The starting design is an antibody Fv that sits against a mostly helical, glutamate-rich face of a phycobilisome protein from Bacillaceae. A structure prediction model supplies every structure and outcome here; nothing is measured.

Target: MNLLEKEKIVEKLFVRFYEEYPDLERFGENGKKRTKEDINYHFQYMETAYSLLNKKVFHDYIIWLSEVLETRGVGRQLLYINLEWIAQELQVLDETEEIGFFLEILAEGMELIKSSNQGE

Starting design: VH: EVQLQQSGAELVKPGASVKLSCTASGFSFPSAQIHWVKQRPEKGLEWIGRIYSFFRIAKYDPKFQDKATITADTSSNTAYLQLSSLTSEDTAVYYCAGAKGMVFAYWGQGTTLTVSS VL: DIQMTQSPASLSASVGETVTITCRASGNIDNKLAWYQQKQGKSPQLLVYNANNLFDGVPSRFSGSGSGTQYSLKINSLQPEDFGSYYCQHTLSLPPTFGGGTKLEIK

In silico complex, binder last:
């Protein structure tokens, strides 16, 4: 994926998170740093899953992060929303094989988050 | 055993609309990409568009943008192709296909649409 | 958009012969190419993906090759059931366009 396009999406979603979820300000500047880092990790894991042709790389990451966020009281719903917003941004780009792969594993990741909510 | 079962043949008049269906079994429909392909005898295979079932966001070849509407219903594992303002140029066989990436690994049996006065 | 040019448009061959169908892309597609077989009155079926990978259940007499903009489908020892039409398709990006097809007739 083009690095400049990825950086634009990360920044756009970071801004959007704080606009739509202002209570995140309660975590201070360290919370802002983590929010941007997490969006970058989502992309990094998707890119790694694509380069290895191994969806489990992203699936295991999402399962793990979903549990971490729930345990910390942040809630796995914010991860679900983050994946949904990434998918929205990717769908306006020219679709390549990589972008199509990302959209598939994003949908699968969101389903995994839903299943965790039901079977906890 | 992945299966894509399409709706039956349609005979319709010019100017009408029609909605074709494609029901999936044997795979995870919410994470699936469903593509639609038009085939006329002299024109070969033409890609119409695709939908991600989970996101319900469709993309189209520009020449079908004003003709076709693709939707999905994850509760019934069904994708739909709606064609509007039908003309004789819309007479064709329409296929749905399940994709792995952009590779059409699974095909429905096709639905014959005849647009006739 | 990437255009796919397929040749020949039609081909006649005898059982037991080896045939080759070619497909040219208007730009580099980096081996993102699929081949489909369509028998009369049936839906297309995937034969080859990523230029040279056989799909499950496809006989080994089929093989794909090529790189960049030039690709081929080869059918060794042609059988009566191989009669039909063959299509290439690039799988690099949307729209995933098809070649014009090759009608293979058995003599």
């Amino acid at each position: 994926m083009n690095l400049l396009e990825k950086e634009k999406i990360v920044e756009k979603l970071f801004v959007r998170f704080y606009e739509e979820y202002p209570d995140l300000e309660r975590f201070g500047e360290n919370g802002k740093k983590r929010t941007k880092e997490d969006i970058n990790y989502h992309f990094q894991y998707m890119e790694t899953a694509y380069s290895l042709l191994n969806k489990k790389v992203f699936h295991d990451y999402i399962i793990w992060l979903s549990e971490v966020l729930e345990t910390r009281g942040v809630g796995r719903q914010l991860l679900y929303i983050n994946l949904e917003w990434i998918a929205q941004e990717l769908q306006v780009l020219d679709e390549t094989e990589e972008i199509g792969f990302f959209l598939e594993i994003l949908a699968e990741g969101m389903e995994l988050i839903k299943s965790s909510n039901q079977g906890e | 055993e992945v299966q894509l079962q399409q709706s039956g043949a349609e005979l319709v008049k010019p100017g009408a609309s029609v909605k074709l269906s494609c029901t999936a079994s044997g795979f995870s429909f919410p994470s699936a990409q469903i593509h639609w392909v038009k085939q006329r005898p002299e024109k070969g295979l033409e890609w119409i568009g695709r939908i991600y079932s989970f996101f319900r966001i469709a993309k189209y070849d520009p020449k079908f943008q004003d003709k076709a509407t693709i939707t999905a219903d994850t509760s019934s594992n069904t994708a739909y192709l709606q064609l509007s303002s039908l003309t004789s140029e819309d007479t064709a066989v329409y296929y749905c296909a399940g994709a792995k990436g952009m590779v059409f690994a699974y095909w429905g049996q096709g639905t014959t649409l005849t647009v006739s006065s | 958009d990437i255009q796919m040019t397929q040749s020949p448009a039609s081909l006649s061959a005898s059982v037991g012969e080896t045939v080759t169908i070619t497909c040219r892309a208007s730009g580099n597609i980096d081996n993102k190419l699929a081949w489909y077989q369509q028998k009369q009155g049936k839906s297309p079926q995937l034969l080859v993906y990523n230029a040279n990978n056989l799909f499950d259940g496809v006989p080994s007499r089929f093989s794909g090759s090529g790189s960049g903009t030039q690709y081929s489908l080869k059918i060794n020892s042609l059988q009566p059931e191989d009669f039909g039409s063959y299509y290439c398709q690039h799988t690099l990006s949307l729209p995933p366009t098809f070649g014009g097809g090759t009608k293979l007739e058995i003599k």

H: and L: mark the binder's heavy and light chains, each numbered sequentially, and residues without a prefix belong to the target.

In CDR-H2, H:F54 and H:F55 cover a hydrophobic patch formed by A87, L103, L106, A107 and M110. H:Y52 hydrogen-bonds to E95 and the G100 backbone. On an acidic target loop, H:R50 forms a salt bridge with E95 and L:K32 with E97, while L:L92 and L:L94 bond to the loop's backbone. This design is the first reference, and any mutant that outranks the reference replaces it.

What happens with H:F54R and L:S93L?

Prediction: The mutant ranks worse. The model cannot place it confidently, so its contacts are unknown. H:F54 lies against A107, M110 and E111, and arginine may suit that partly nonpolar surface poorly. The added bulk at L:93, which only grazes E95 in the reference, could also matter.

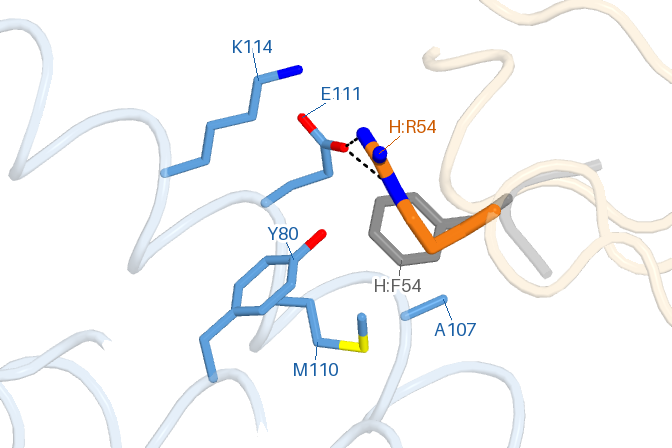
H:F54R near A107, M110 and E111, with the old side chain gray, the new one orange and target residues blue. The close-ups each come from a single predicted structure, whose polar contacts are dashed; a bond that most other predictions lack is treated as absent in the text.

How do H:Y52E and L:K32H fare?

Prediction: Predicted binding is weaker. No reliable pose emerges. Glutamate puts a negative charge where tyrosine bonds to E95, and mostly neutral histidine replaces the salt-bridge partner of E97. Both plausibly suit an acidic loop poorly.

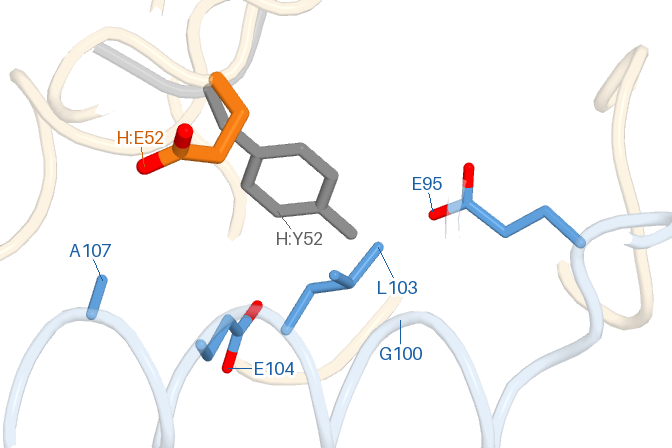
H:Y52E near E95, G100 and L103, with the mutant laid onto the reference pose.

What about H:R50K with H:G101V?

Prediction: The mutant ranks far better and becomes the reference. Lysine keeps the salt bridge to E95. In CDR-H3, valine loses glycine's backbone hydrogen bond to E104 and only brushes E97. H:Q33 takes over from H:Y52 in bonding to the G100 backbone, and H:K59 releases the L93 backbone. The interface may be settling differently, but these contacts do not explain so large a gain.

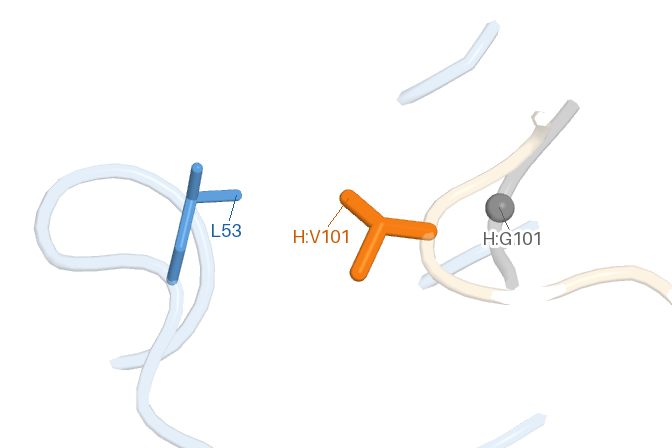
H:G101V near L53, with the old binder laid onto the new pose.

Does it help to introduce H:S28Y and H:Y52W?

Prediction: The predicted effect is strongly negative. H:Y28 makes fuller contact with E111 than serine does. Tryptophan still lies against E95 and L103 but loses tyrosine's hydrogen bond to E95, and the H:Q33 bond to G100 disappears. An aromatic ring alone may be insufficient at H:52.

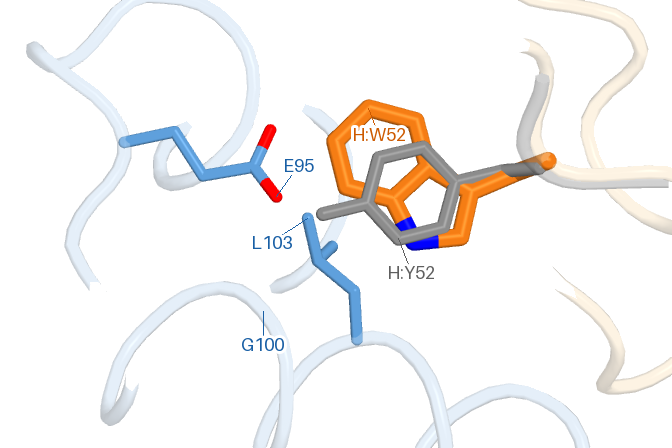
H:Y52W beside E95, G100 and L103.

What follows from H:F55Y and L:L92H?

Prediction: The pair is predicted to strengthen binding, and this mutant is the new reference. Tyrosine keeps the contacts with A87, L103, A107 and M110 and adds hydrogen bonding to the backbone of L103 and A107. L:H92 bonds to E97 through its backbone, just as leucine does. The new hydroxyl is the likelier cause, though it is not tested alone.

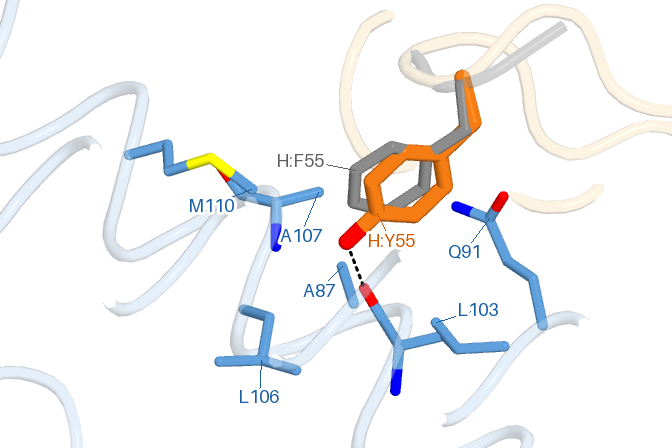
H:F55Y among A87, L103, A107 and M110.

Suppose the substitutions are H:S31A and H:Y55V. What then?

Prediction: This mutant is far inferior by the score. Its pose is uncertain. Valine has neither the reach nor the hydroxyl that tyrosine brings to the hydrophobic patch, which probably matters. Alanine also removes a hydroxyl at H:31, where serine touches A107 and E108.

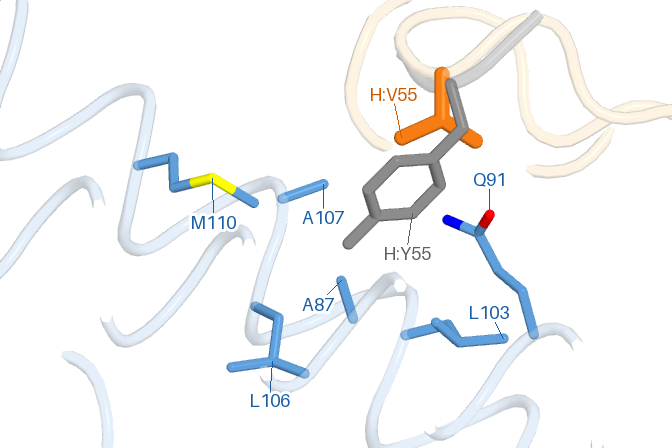
H:Y55V near L103, A107 and M110, with the mutant laid onto the reference pose.

Where do H:Y52H and H:V101M lead?

Prediction: The mutant ranks worse. Methionine extends valine's contact with L53 to Y50, E97 and F101. Histidine, however, loses the hydrogen bond to E95 and only skims L103, E104 and A107. H:Q33 switches from G100 to E104, and H:M102 from E97 to E95. The loss at H:52 may outweigh the added packing.

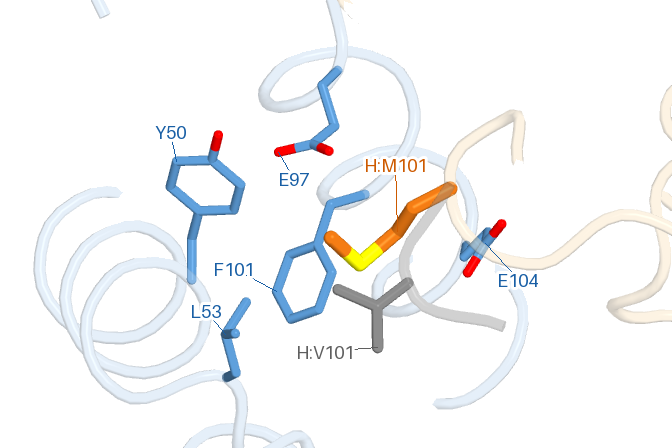
H:V101M beside Y50, L53, E97 and F101.

How does the design respond to H:P30A, H:M102H and L:S93A?

Prediction: It is superior by the score, so all three carry forward into the reference. Methionine at H:102 rests against E97, whereas histidine also reaches Y50, L53 and F101, a partly aromatic surface that plausibly suits a polar ring. H:Q33 gains a hydrogen bond to E104. H:A30 just reaches E111, and L:A93 stays as peripheral as serine. Histidine makes the clearest change, but the credit cannot be separated.

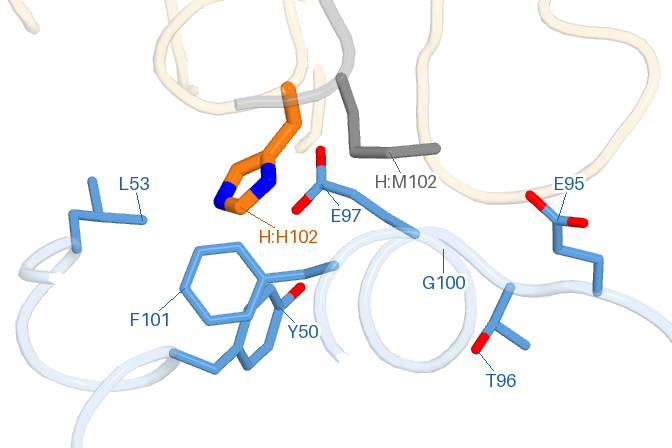
H:M102H beside Y50, L53, E97 and F101.

What is the effect of H:S31P, H:I57T and H:K100F?

Prediction: The predicted effect is negative. Proline keeps serine's contacts with A107 and E108. Threonine trades isoleucine's packing against Q91 for a hydrogen bond, and H:Y55 also meets Q91. Neither residue at H:100 has a lasting target contact. The contacts offer no clear explanation.

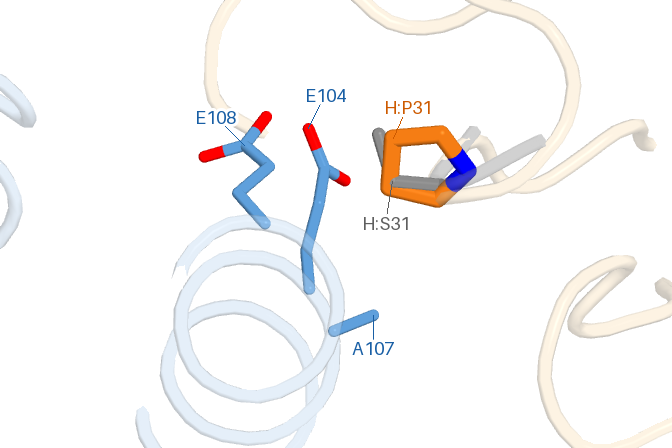
H:S31P near E104, A107 and E108.

And if H:S31P is paired with H:K50R?

Prediction: Predicted binding is much weaker. Proline touches E108 but not A107. Arginine keeps the salt bridge to E95, yet H:Y52 leaves E95 and replaces H:Q33 at the G100 backbone, while H:K59 regains the L93 backbone. This partly restores the starting arrangement, suggesting that the larger cation disturbs its neighbours.

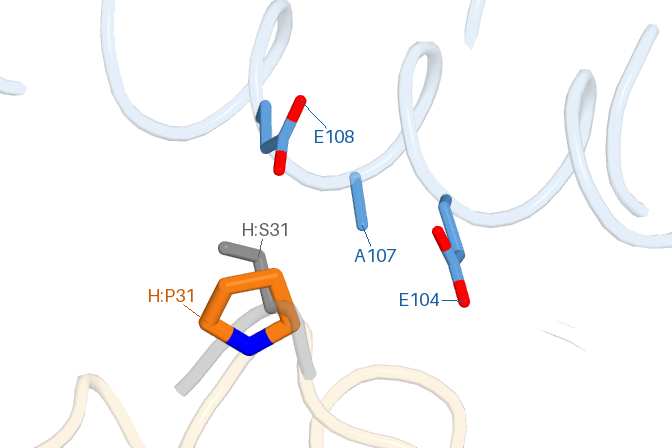
H:S31P alongside E104, A107 and E108.

What do H:S31K, H:K50R and H:I57F do together?

Prediction: They are predicted to weaken binding greatly. H:K31 contacts E111 in place of A107 and E108, and H:F57 lies against Q91 as isoleucine does. Arginine again pairs with E95, and again H:Y52 loses E95, this time moving to E104, while H:Q33 loses G100. The repeated pattern casts suspicion on arginine.

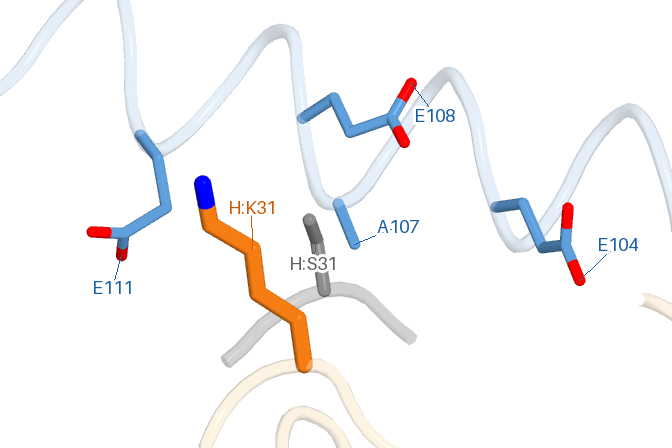
H:S31K near A107, E108 and E111.

How does H:S31P fare with only H:I57T?

Prediction: The mutant is inferior by the score. Proline has no lasting target contact here, so serine's hold on A107 and E108 is gone. Threonine again hydrogen-bonds to Q91, which H:Y55 also touches. A drop therefore occurs even without H:K100F.

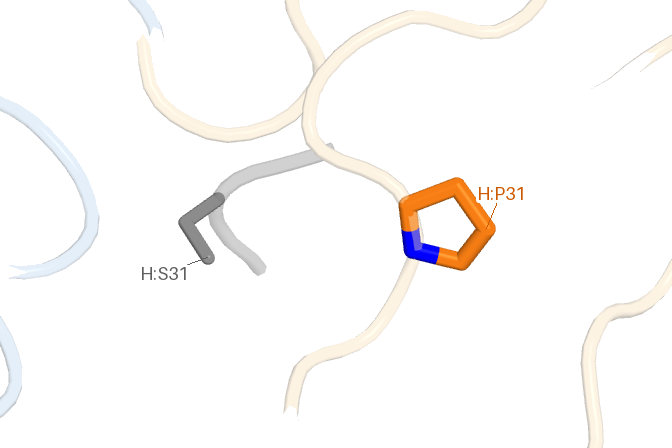
H:S31P, with the old binder laid onto the new pose and no target residue close enough to draw.

What comes of H:S31N, H:K50R and L:T91R?

Prediction: The mutant ranks far worse. Without a trustworthy pose, only the reference offers clues. L:T91 hydrogen-bonds to E97, and arginine may be too large there despite its complementary charge. The changes at H:31, beside A107 and E108, and at H:50, beside E95, are equally suspect.

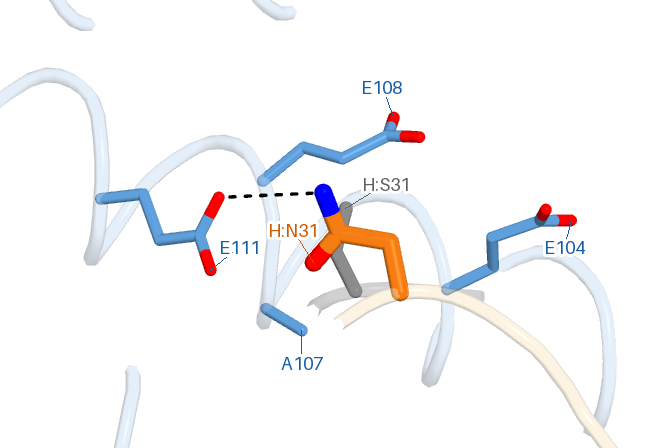
H:S31N near E104, A107, E108 and E111.

What if H:S31P comes with only H:K100F?

Prediction: Predicted binding is weaker. Proline again loses touch with A107 and E108, and H:F100, like lysine, finds no stable partner. As the common element in several declines, proline is the simplest explanation. Its rigid backbone may suit this spot in CDR-H1 poorly, though it is never tested alone.

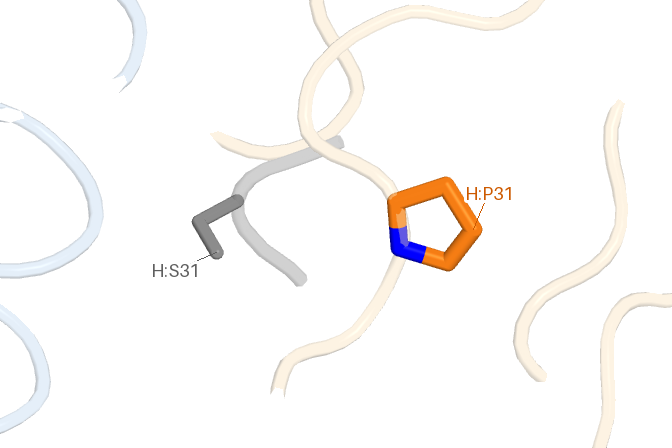
H:S31P, with the old binder laid onto the new pose and no nearby target residue drawn.

What do you expect from H:K59H and H:V101L?

Prediction: The predicted effect is strongly negative. In the reference, H:K59 forms a salt bridge with E95, which histidine merely grazes. Leucine meets L53 more fully than valine, and H:Q33 settles against E104, but H:S31 loses A107, H:Q33 loses G100 and L:L94 loses its backbone bond to E95. The loosened grip on E95 is a plausible cause.

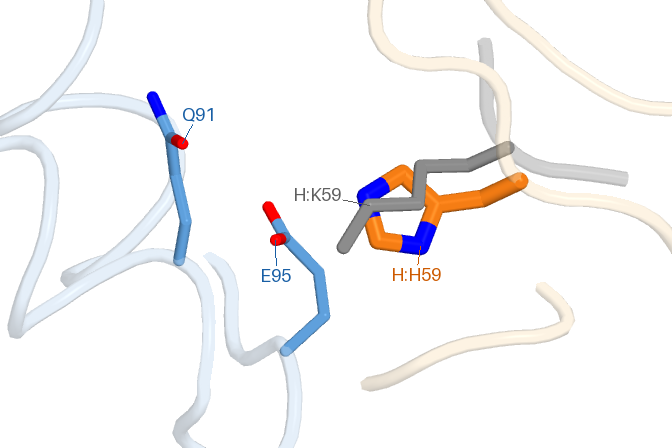
H:K59H near Q91 and E95.

How do H:S31N and H:Y52E rank?

Prediction: They rank far worse. The binder shifts, and neither new residue keeps a target contact, where serine meets A107 and E108 and tyrosine meets E95 and L103. Also lost are the links from H:Q33 to G100, H:H102 to E97 and L:K32 to Y50. Repulsion between H:E52 and E95 may contribute.

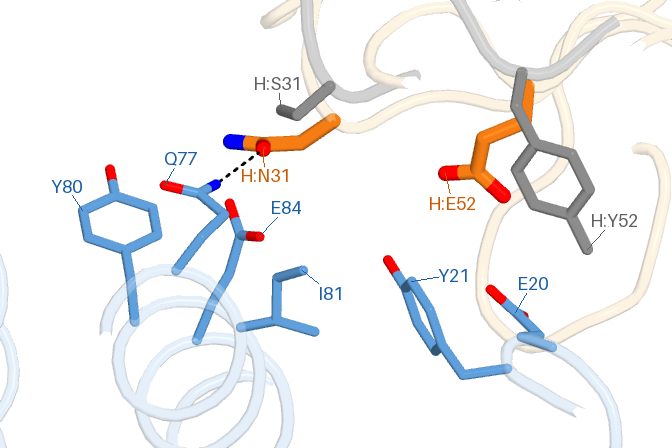
H:Y52E and H:S31N, with the old binder laid onto the new pose and target residues including E20, Y21, Y80 and E84 drawn.

The best design carries H:P30A, H:R50K, H:F55Y, H:G101V, H:M102H, L:L92H and L:S93A. It ranks far better than the start, and its predicted interface is confident.

Final design: VH: EVQLQQSGAELVKPGASVKLSCTASGFSFASAQIHWVKQRPEKGLEWIGKIYSFYRIAKYDPKFQDKATITADTSSNTAYLQLSSLTSEDTAVYYCAGAKVHVFAYWGQGTTLTVSS VL: DIQMTQSPASLSASVGETVTITCRASGNIDNKLAWYQQKQGKSPQLLVYNANNLFDGVPSRFSGSGSGTQYSLKINSLQPEDFGSYYCQHTHALPPTFGGGTKLEIK

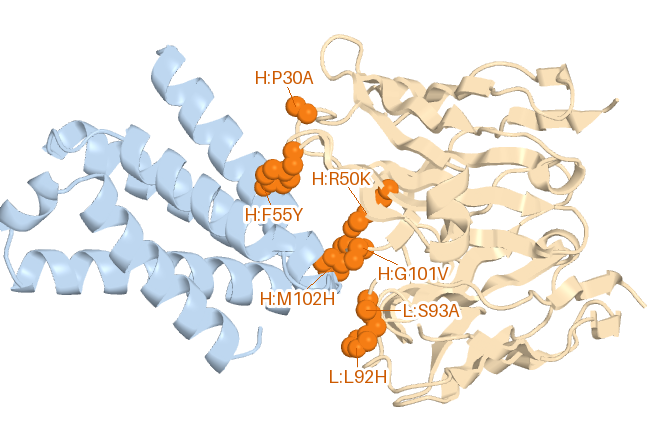
The final complex, with the target pale blue, the binder pale orange and side chains that differ from the start as orange spheres.

What does this target want from a binder? With the caution that substitutions are only tested in groups, the predictions favor lysines at H:50 and H:59 and tyrosine at H:52 around E95. At E97 they favor L:K32 and the small, polar L:T91, with backbone bonds from L:92 and L:94 securing the loop. The hydrophobic patch suits aromatic rings, H:F54 and H:Y55, the latter also bonding to the target backbone. Histidine at H:102 fits against Y50, L53 and F101, while H:Q33 links G100 and E104.

The predictions argue against replacing H:S31 or H:Y52, shrinking H:Y55, enlarging H:V101, removing the lysines that pair with the acidic loop, or restoring arginine at H:50. Even on this acidic surface, positive charge appears useful only when the side chain also fits.